# Designing an antibody Fv against a Methanothrix DUF3892 protein

The target was a DUF3892 domain-containing protein from Methanothrix, or possibly one domain of it.

Target sequence: MTTDLVIIAVNYNKIKKHIENVKGSGGLIFSRQEVVNLLKSGKKITTVQGAEVSIVNVHGIEYIRTDKNSIEEDNLGELPTF

Starting Fv: VH: EVKLLESGPGLVAPSESLSITCTISGFSRTGSLVSWIRQPPGKGLEWLGVIFDFGFMRFNSLFKSRLSITRDNSKSQVFLEMDSLQTDDTAMYYCAKYKTSEFIDYWGQGTSVTVSS VL: EIVMTQSPKFMSTSIGDRVNITCKATQNANKYVTWYQQKPGQSPQALIFLAEKRDTGVPARFTGSGSGTDFTLTINNVKSEDLADYFCLQLWDTPYTFGSGTKLEIK

The two are predicted to dock like this:
Amino acid sequence: MTTDLVIIAVNYNKIKKHIENVKGSGGLIFSRQEVVNLLKSGKKITTVQGAEVSIVNVHGIEYIRTDKNSIEEDNLGELPTF
Amino acid sequence: EVKLLESGPGLVAPSESLSITCTISGFSRTGSLVSWIRQPPGKGLEWLGVIFDFGFMRFNSLFKSRLSITRDNSKSQVFLEMDSLQTDDTAMYYCAKYKTSEFIDYWGQGTSVTVSS
Amino acid sequence: EIVMTQSPKFMSTSIGDRVNITCKATQNANKYVTWYQQKPGQSPQALIFLAEKRDTGVPARFTGSGSGTDFTLTINNVKSEDLADYFCLQLWDTPYTFGSGTKLEIK
């Protein structure tokens, strides 16, 4: 199966508890909203470790995560920051 | 086996536009991230830009104002358009595709473009 | 922009020798550095990706090392077919940037 976007690093905003931007393969920067829009359009997104990225809705707020936890923050696992 | 082949005009007059087609053959559903890269004679390689199979693109800011990259997935083709060519745009132009998410290795053979009066 | 400073620009060596080629990045490139071989009249071919991993079919005499800002390609037991240009590429940050290249000649 083809992965449409592979995420290799994250730019995390600890105050807002979300990711501002991700770095895709080849150093290509996508905003958090671009990632969300791609996921909603049915694109397959993984991390470089192979974990699938999905949207988790917690109390009406959307988070992007690779795990199944209902924690109120984005979490793409162990990735370098930029 | 994935293969890429560039097809371009060869000779372009100054101030004119360049159009190069990259044709991709061989079966691939592993993502179609395609970059355009050029190599001026006796100089290093320069990345021009990249396009995803879903149509998103990113450009080297040095070329952004005169560069367009598009694709036609039904024909397995990617297109480079560059405006206002000058003699220093003379180069070998390559299209290249990621082999995995981690590196580029499927390179076309390149097409030589000379900008001359 | 990450500038990749490659050295040496030119090297003349003998069959059986060991050759080191370096790329130094002005900013952290993590491990996202690929080394290429480009033989005369041919397109580039990857040797090493992620700084240290050999691509399929690449002879074991080619090795890579480094992380962060300092990267090295080593060619052990140089053979006549190793006559080529060699260069690094960083894929950590856009624009993608290449080392200026090393022309390897075999005596």

The site centered on target strands bearing L5, V6, I8, K23, S25, L28, I29 and F30, with G26 in a loop and E34 and L38 on a helix. Numbering is sequential along each chain, not by an antibody scheme. All structures and binding outcomes here were computed, not measured. The starting Fv served as the reference until a better design replaced it.

## Round 1: heavy-chain F56Q and Y98V, light-chain Y32F

Heavy-chain F56 lay against target F30 and L38, heavy-chain Y98 against target G26, and light-chain Y32 against target I8. Following these swaps, the complex was predicted to be less stable, and the reference stayed.

Q56 kept only target F30, V98 lost steady contact, and F32 added target V48. Lost hydrophobic contact may have outweighed that addition, though no swap was isolated.

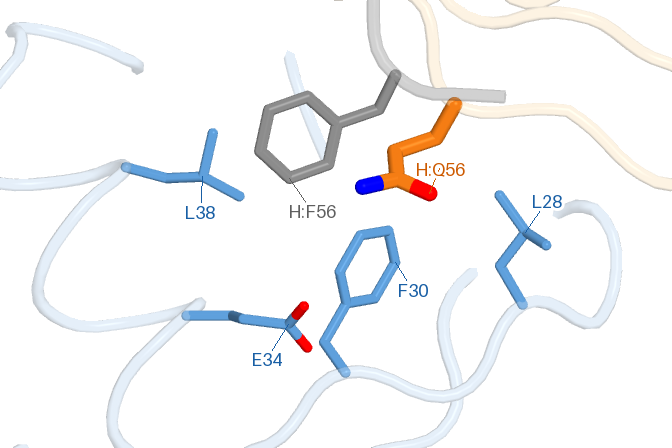
Heavy-chain F56Q, old side chain gray and new orange, with target L28, F30, E34 and L38 in blue. In every panel, a dashed line is a polar contact in that particular model; the discussion ignores those that don't recur across predictions.

## Round 2: heavy-chain F56K

The same CDR-H2 ring, beside target F30 and L38, became lysine. For predicted binding, the swap was beneficial, and it entered the reference.

K56 still met target F30, hydrogen-bonded to the I29 backbone in place of heavy-chain R58, and formed a salt bridge with target E34. Lysine probably suited this edge because its carbon chain could cover a hydrophobic surface while its charged tip reached polar partners.

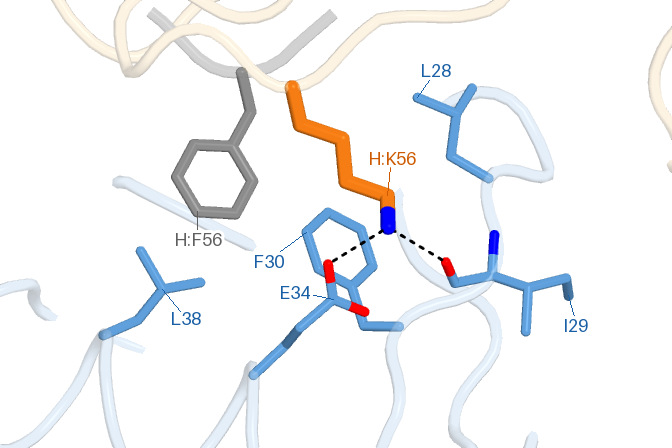
Heavy-chain F56K with target L28, I29, F30, E34 and L38.

## Round 3: light-chain D55N

D55, in CDR-L2, had no steady target contact. The predicted outcome was no change in affinity, so the reference stood. N55 found no partner either, suggesting that this charge mattered little.

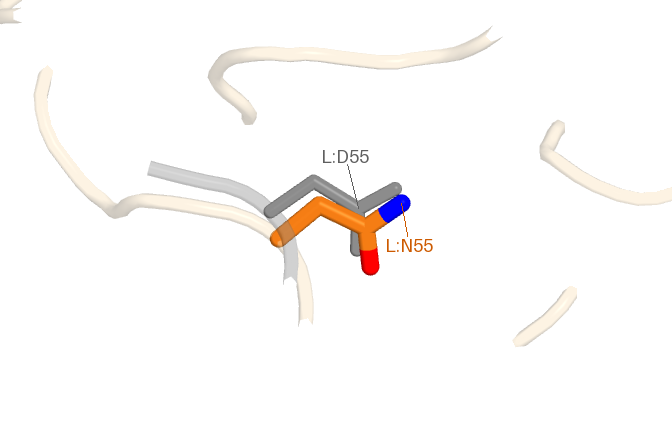
Light-chain D55N, with no target residue close enough to draw.

## Round 4: heavy-chain R29L, F52D and S101E

R29 grazed target T2, T3 and D4, F52 nestled among target L5, L28 and F30, and S101 touched target V6. With these swaps introduced, the computed verdict for binding was severe impairment, and none was kept.

L29 made no steady contact, D52 retained only target L28, and E101 added a hydrogen bond to target S25. Placing a carboxylate against a hydrophobic patch was a plausible cost, but the swaps were not tested separately.

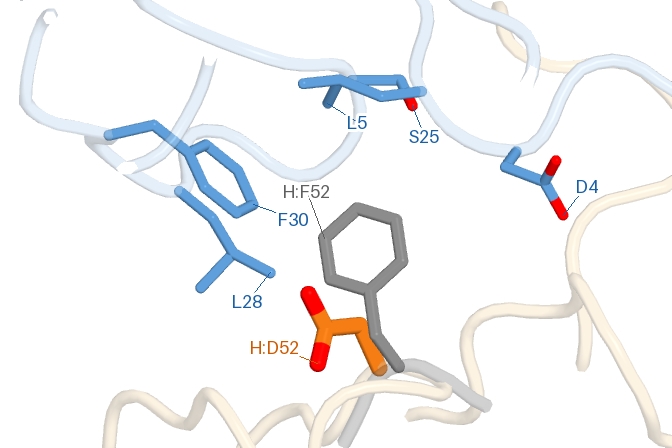
Heavy-chain F52D with target D4, L5, S25, L28 and F30.

## Round 5: heavy-chain Y98F

Y98, in CDR-H3, rested on target G26. The swap outperformed the reference in predicted binding and was carried forward.

F98 rested on the same glycine, so the contacts did not explain the gain. Perhaps the tyrosine hydroxyl had been partly buried without a good partner.

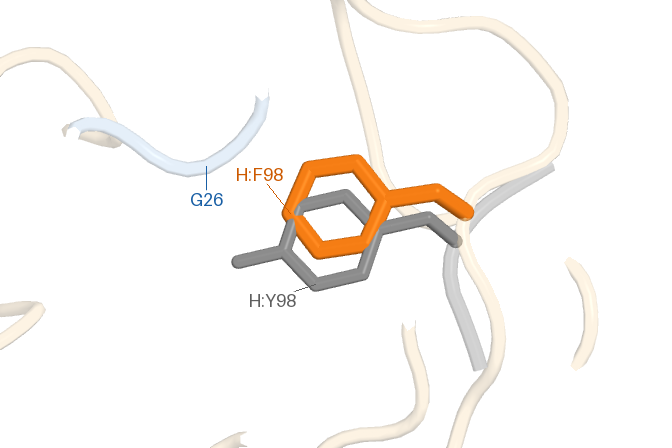
Heavy-chain Y98F with target G26.

## Round 6: light-chain T94G

T94, in CDR-L3, brushed target G26, G27 and L28. After the swap, the modelled complex was far less stable, and threonine stayed.

G94 only skimmed target G27, and light-chain W92 lost target I8, although the heavy chain gained contacts. Glycine allows more backbone freedom and may have loosened the loop.

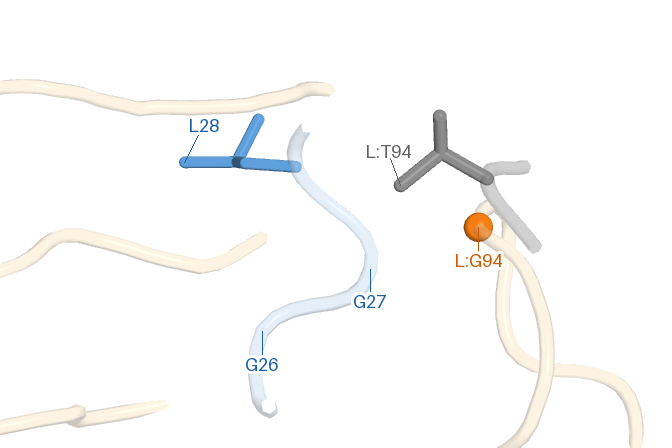
Light-chain T94G with target G26, G27 and L28.

## Round 7: heavy-chain D53N

D53, in CDR-H2, sat near the like charge of target D4. For predicted binding, the swap was inconsequential, and it was not kept.

N53 hydrogen-bonded to D4, an apparently better pairing. Water may already have screened the repulsion, leaving little to gain.

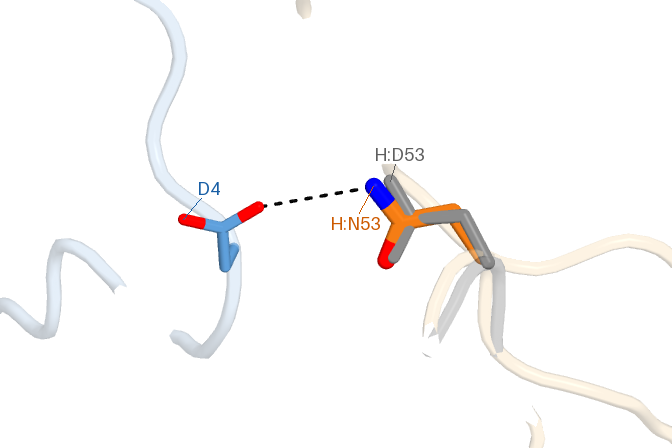
Heavy-chain D53N with target D4.

## Round 8: heavy-chain S28L

S28, in CDR-H1, had no lasting target partner. Predicted affinity was essentially unchanged, and the reference stood. The leucine also stayed clear of the target, presumably burying nothing useful.

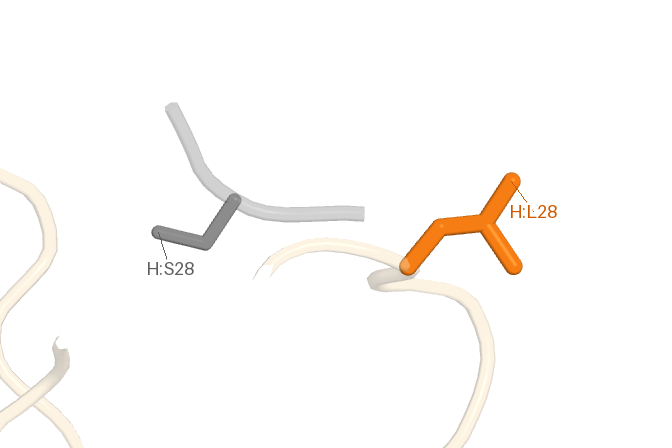
Heavy-chain S28L, with the old binder laid onto the new pose and no target residue close enough to draw.

## Round 9: heavy-chain F52W and F98I, light-chain D93N

Heavy-chain F52 contacted target L5, L28 and F30, heavy-chain F98 covered target G26, and light-chain D93 formed a salt bridge with target K23. The computed verdict for binding was no appreciable change, and the set was left behind.

W52 additionally reached target L38, I98 lost steady contact, and N93 held target K23 by a hydrogen bond instead. Gains and losses may have cancelled.

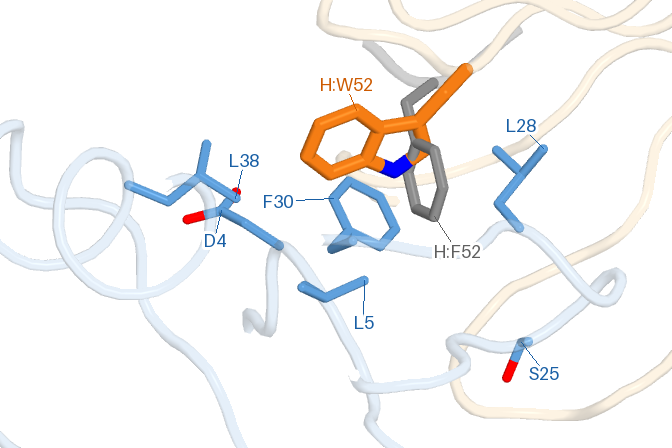
Heavy-chain F52W with target L5, L28, F30 and L38 among its neighbors.

## Round 10: heavy-chain R58A and S101Q, light-chain L91I

Heavy-chain R58 leaned on target L28, heavy-chain S101 met target V6, and light-chain L91 grazed target G26 and G27. This set surpassed the reference in predicted binding and replaced it.

A58 and I91 kept their predecessors' contacts. Q101 lay against target S25 and hydrogen-bonded to it and to the backbone of T3, D4 and V6. Glutamine's long reach and an amide that both donates and accepts hydrogen bonds offered a likely explanation, but the credit belonged to the whole set.

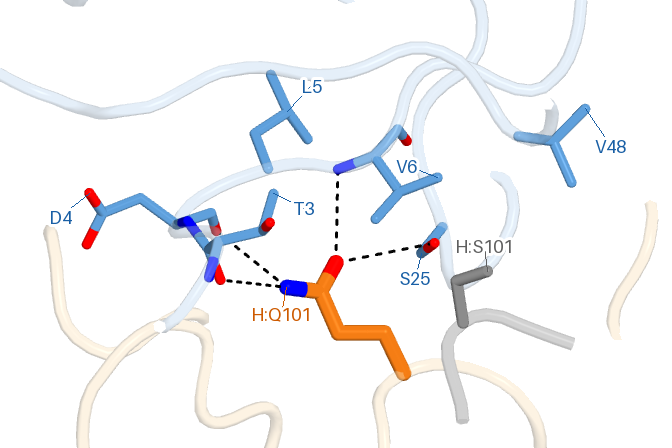
Heavy-chain S101Q with target T3, D4, L5, V6, S25 and V48.

## Round 11: light-chain T94G

In the new reference, T94 still lightly touched target G26, G27 and L28. Following the swap, the complex was predicted to be less stable, so T94 remained.

G94 had no steady contact, and this time light-chain W92 lost nothing. Loop flexibility, or threonine's own faint contacts, therefore seemed a better explanation for both glycine results.

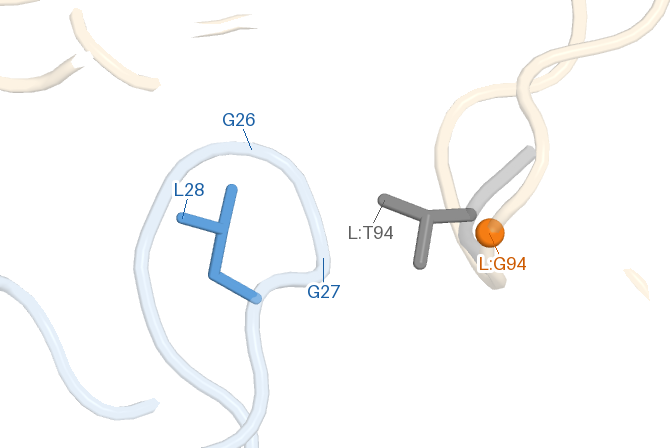
Light-chain T94G beside target G26, G27 and L28.

## Round 12: heavy-chain L33A

L33, in CDR-H1, by now sat against target S25. For predicted binding, the swap was harmful, and it was dropped.

A33 made no steady contact, and heavy-chain F52 lost target L5 and F30. The leucine probably helped to position that ring as well as touching the target itself.

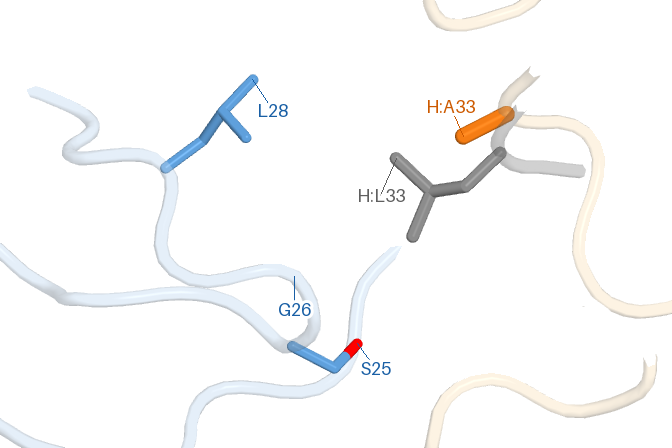
Heavy-chain L33A with target S25, G26 and L28.

## Round 13: heavy-chain E102R

E102, in CDR-H3, made no persistent target contact. The prediction was about the same affinity, and the reference stayed. R102 likewise lacked a partner, which probably explained why even a charge reversal was tolerated.

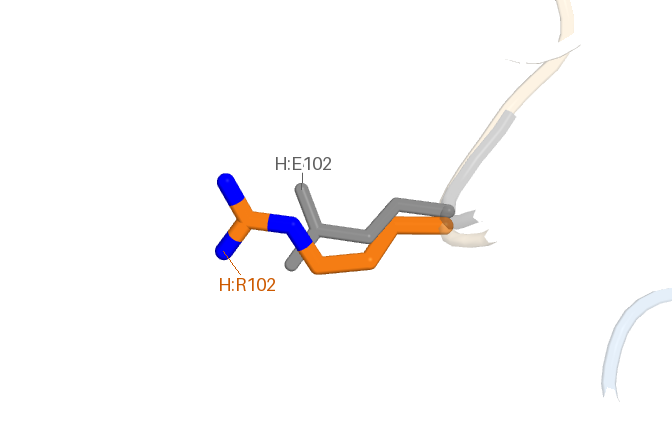
Heavy-chain E102R, with no target residue close enough to draw.

## Round 14: light-chain Y96Q

Y96, in CDR-L3, lay over target G26 and hydrogen-bonded to its backbone. With glutamine introduced, the verdict for modelled binding was no real change, and tyrosine was retained.

Q96 preserved the hydrogen bond without the ring contact, while light-chain I91 gained a backbone hydrogen bond with target G27. These polar links may have made the ring dispensable.

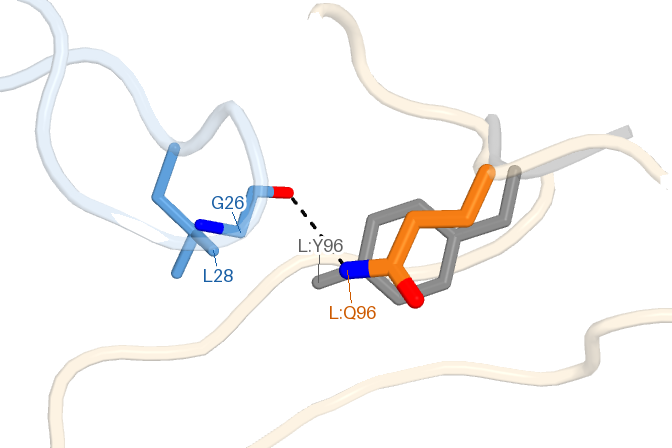
Light-chain Y96Q with target G26 and L28.

## Round 15: heavy-chain S28I, L33I and F54M

S28 had no steady partner, L33 touched target S25, and F54 covered target F30 and L38. The set underperformed the reference in predicted binding and was discarded.

I28 remained unengaged, I33 only brushed target S25, and M54 only skimmed target D4 and L38. Heavy-chain Q101 also lost its hydrogen bonds to target D4 and S25. The new side chains were hydrophobic but perhaps poorly shaped for the site; their separate effects were unresolved.

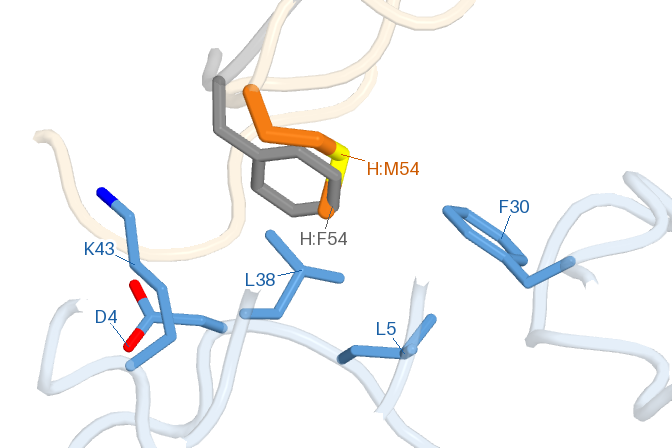
Heavy-chain F54M with target D4, L5, F30, L38 and K43.

## Round 16: heavy-chain T100V, light-chain N30Y and Y96Q

Heavy-chain T100 lacked steady contact, light-chain N30 grazed target P80, and light-chain Y96 covered and hydrogen-bonded to target G26. Following the swaps, the complex was predicted to be about equally stable, and the reference stood.

V100 made a backbone hydrogen bond to target S25, Y30 settled against target P80, and Q96 kept its bond to G26. Heavy-chain Q101 lost its bonds to target T3 and D4, and heavy-chain L33 left S25, possibly offsetting the gains.

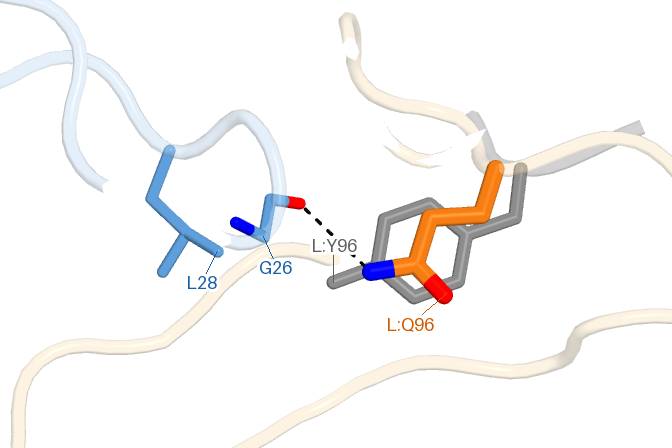
Light-chain Y96Q beside target G26 and L28.

## The resulting design

The best design carried heavy-chain F56K, R58A, Y98F and S101Q with light-chain L91I. Its predicted binding was far better than the starting Fv's, and its interface was modelled with confidence.

Final Fv: VH: EVKLLESGPGLVAPSESLSITCTISGFSRTGSLVSWIRQPPGKGLEWLGVIFDFGKMAFNSLFKSRLSITRDNSKSQVFLEMDSLQTDDTAMYYCAKFKTQEFIDYWGQGTSVTVSS VL: EIVMTQSPKFMSTSIGDRVNITCKATQNANKYVTWYQQKPGQSPQALIFLAEKRDTGVPARFTGSGSGTDFTLTINNVKSEDLADYFCLQIWDTPYTFGSGTKLEIK

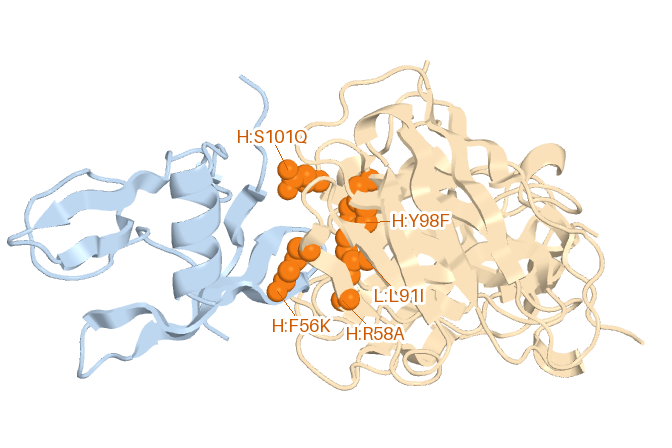
The whole final complex, target pale blue and binder pale orange, with side chains that differ from the start as orange spheres.

## What this target wants from a binder

The predictions favored aromatic rings at heavy-chain 52 and 54 over the target's L5, L28, F30 and L38 patch, apparently supported by leucine at heavy-chain 33. Single swaps supported lysine at heavy-chain 56, reaching target E34, and phenylalanine at heavy-chain 98, over target G26. Glutamine at heavy-chain 101, bonded to the target backbone, was favored as part of a set with heavy-chain A58 and light-chain I91.

Light-chain Y32 and W92 covered target I8, light-chain D93 paired with target K23, and light-chain 96 bonded to target G26 as either tyrosine or glutamine.

The predictions argued against glycine at light-chain 94 and alanine at heavy-chain 33, and, less certainly, against aspartate at heavy-chain 52 or methionine at heavy-chain 54. Single swaps away from the target offered no predicted benefit.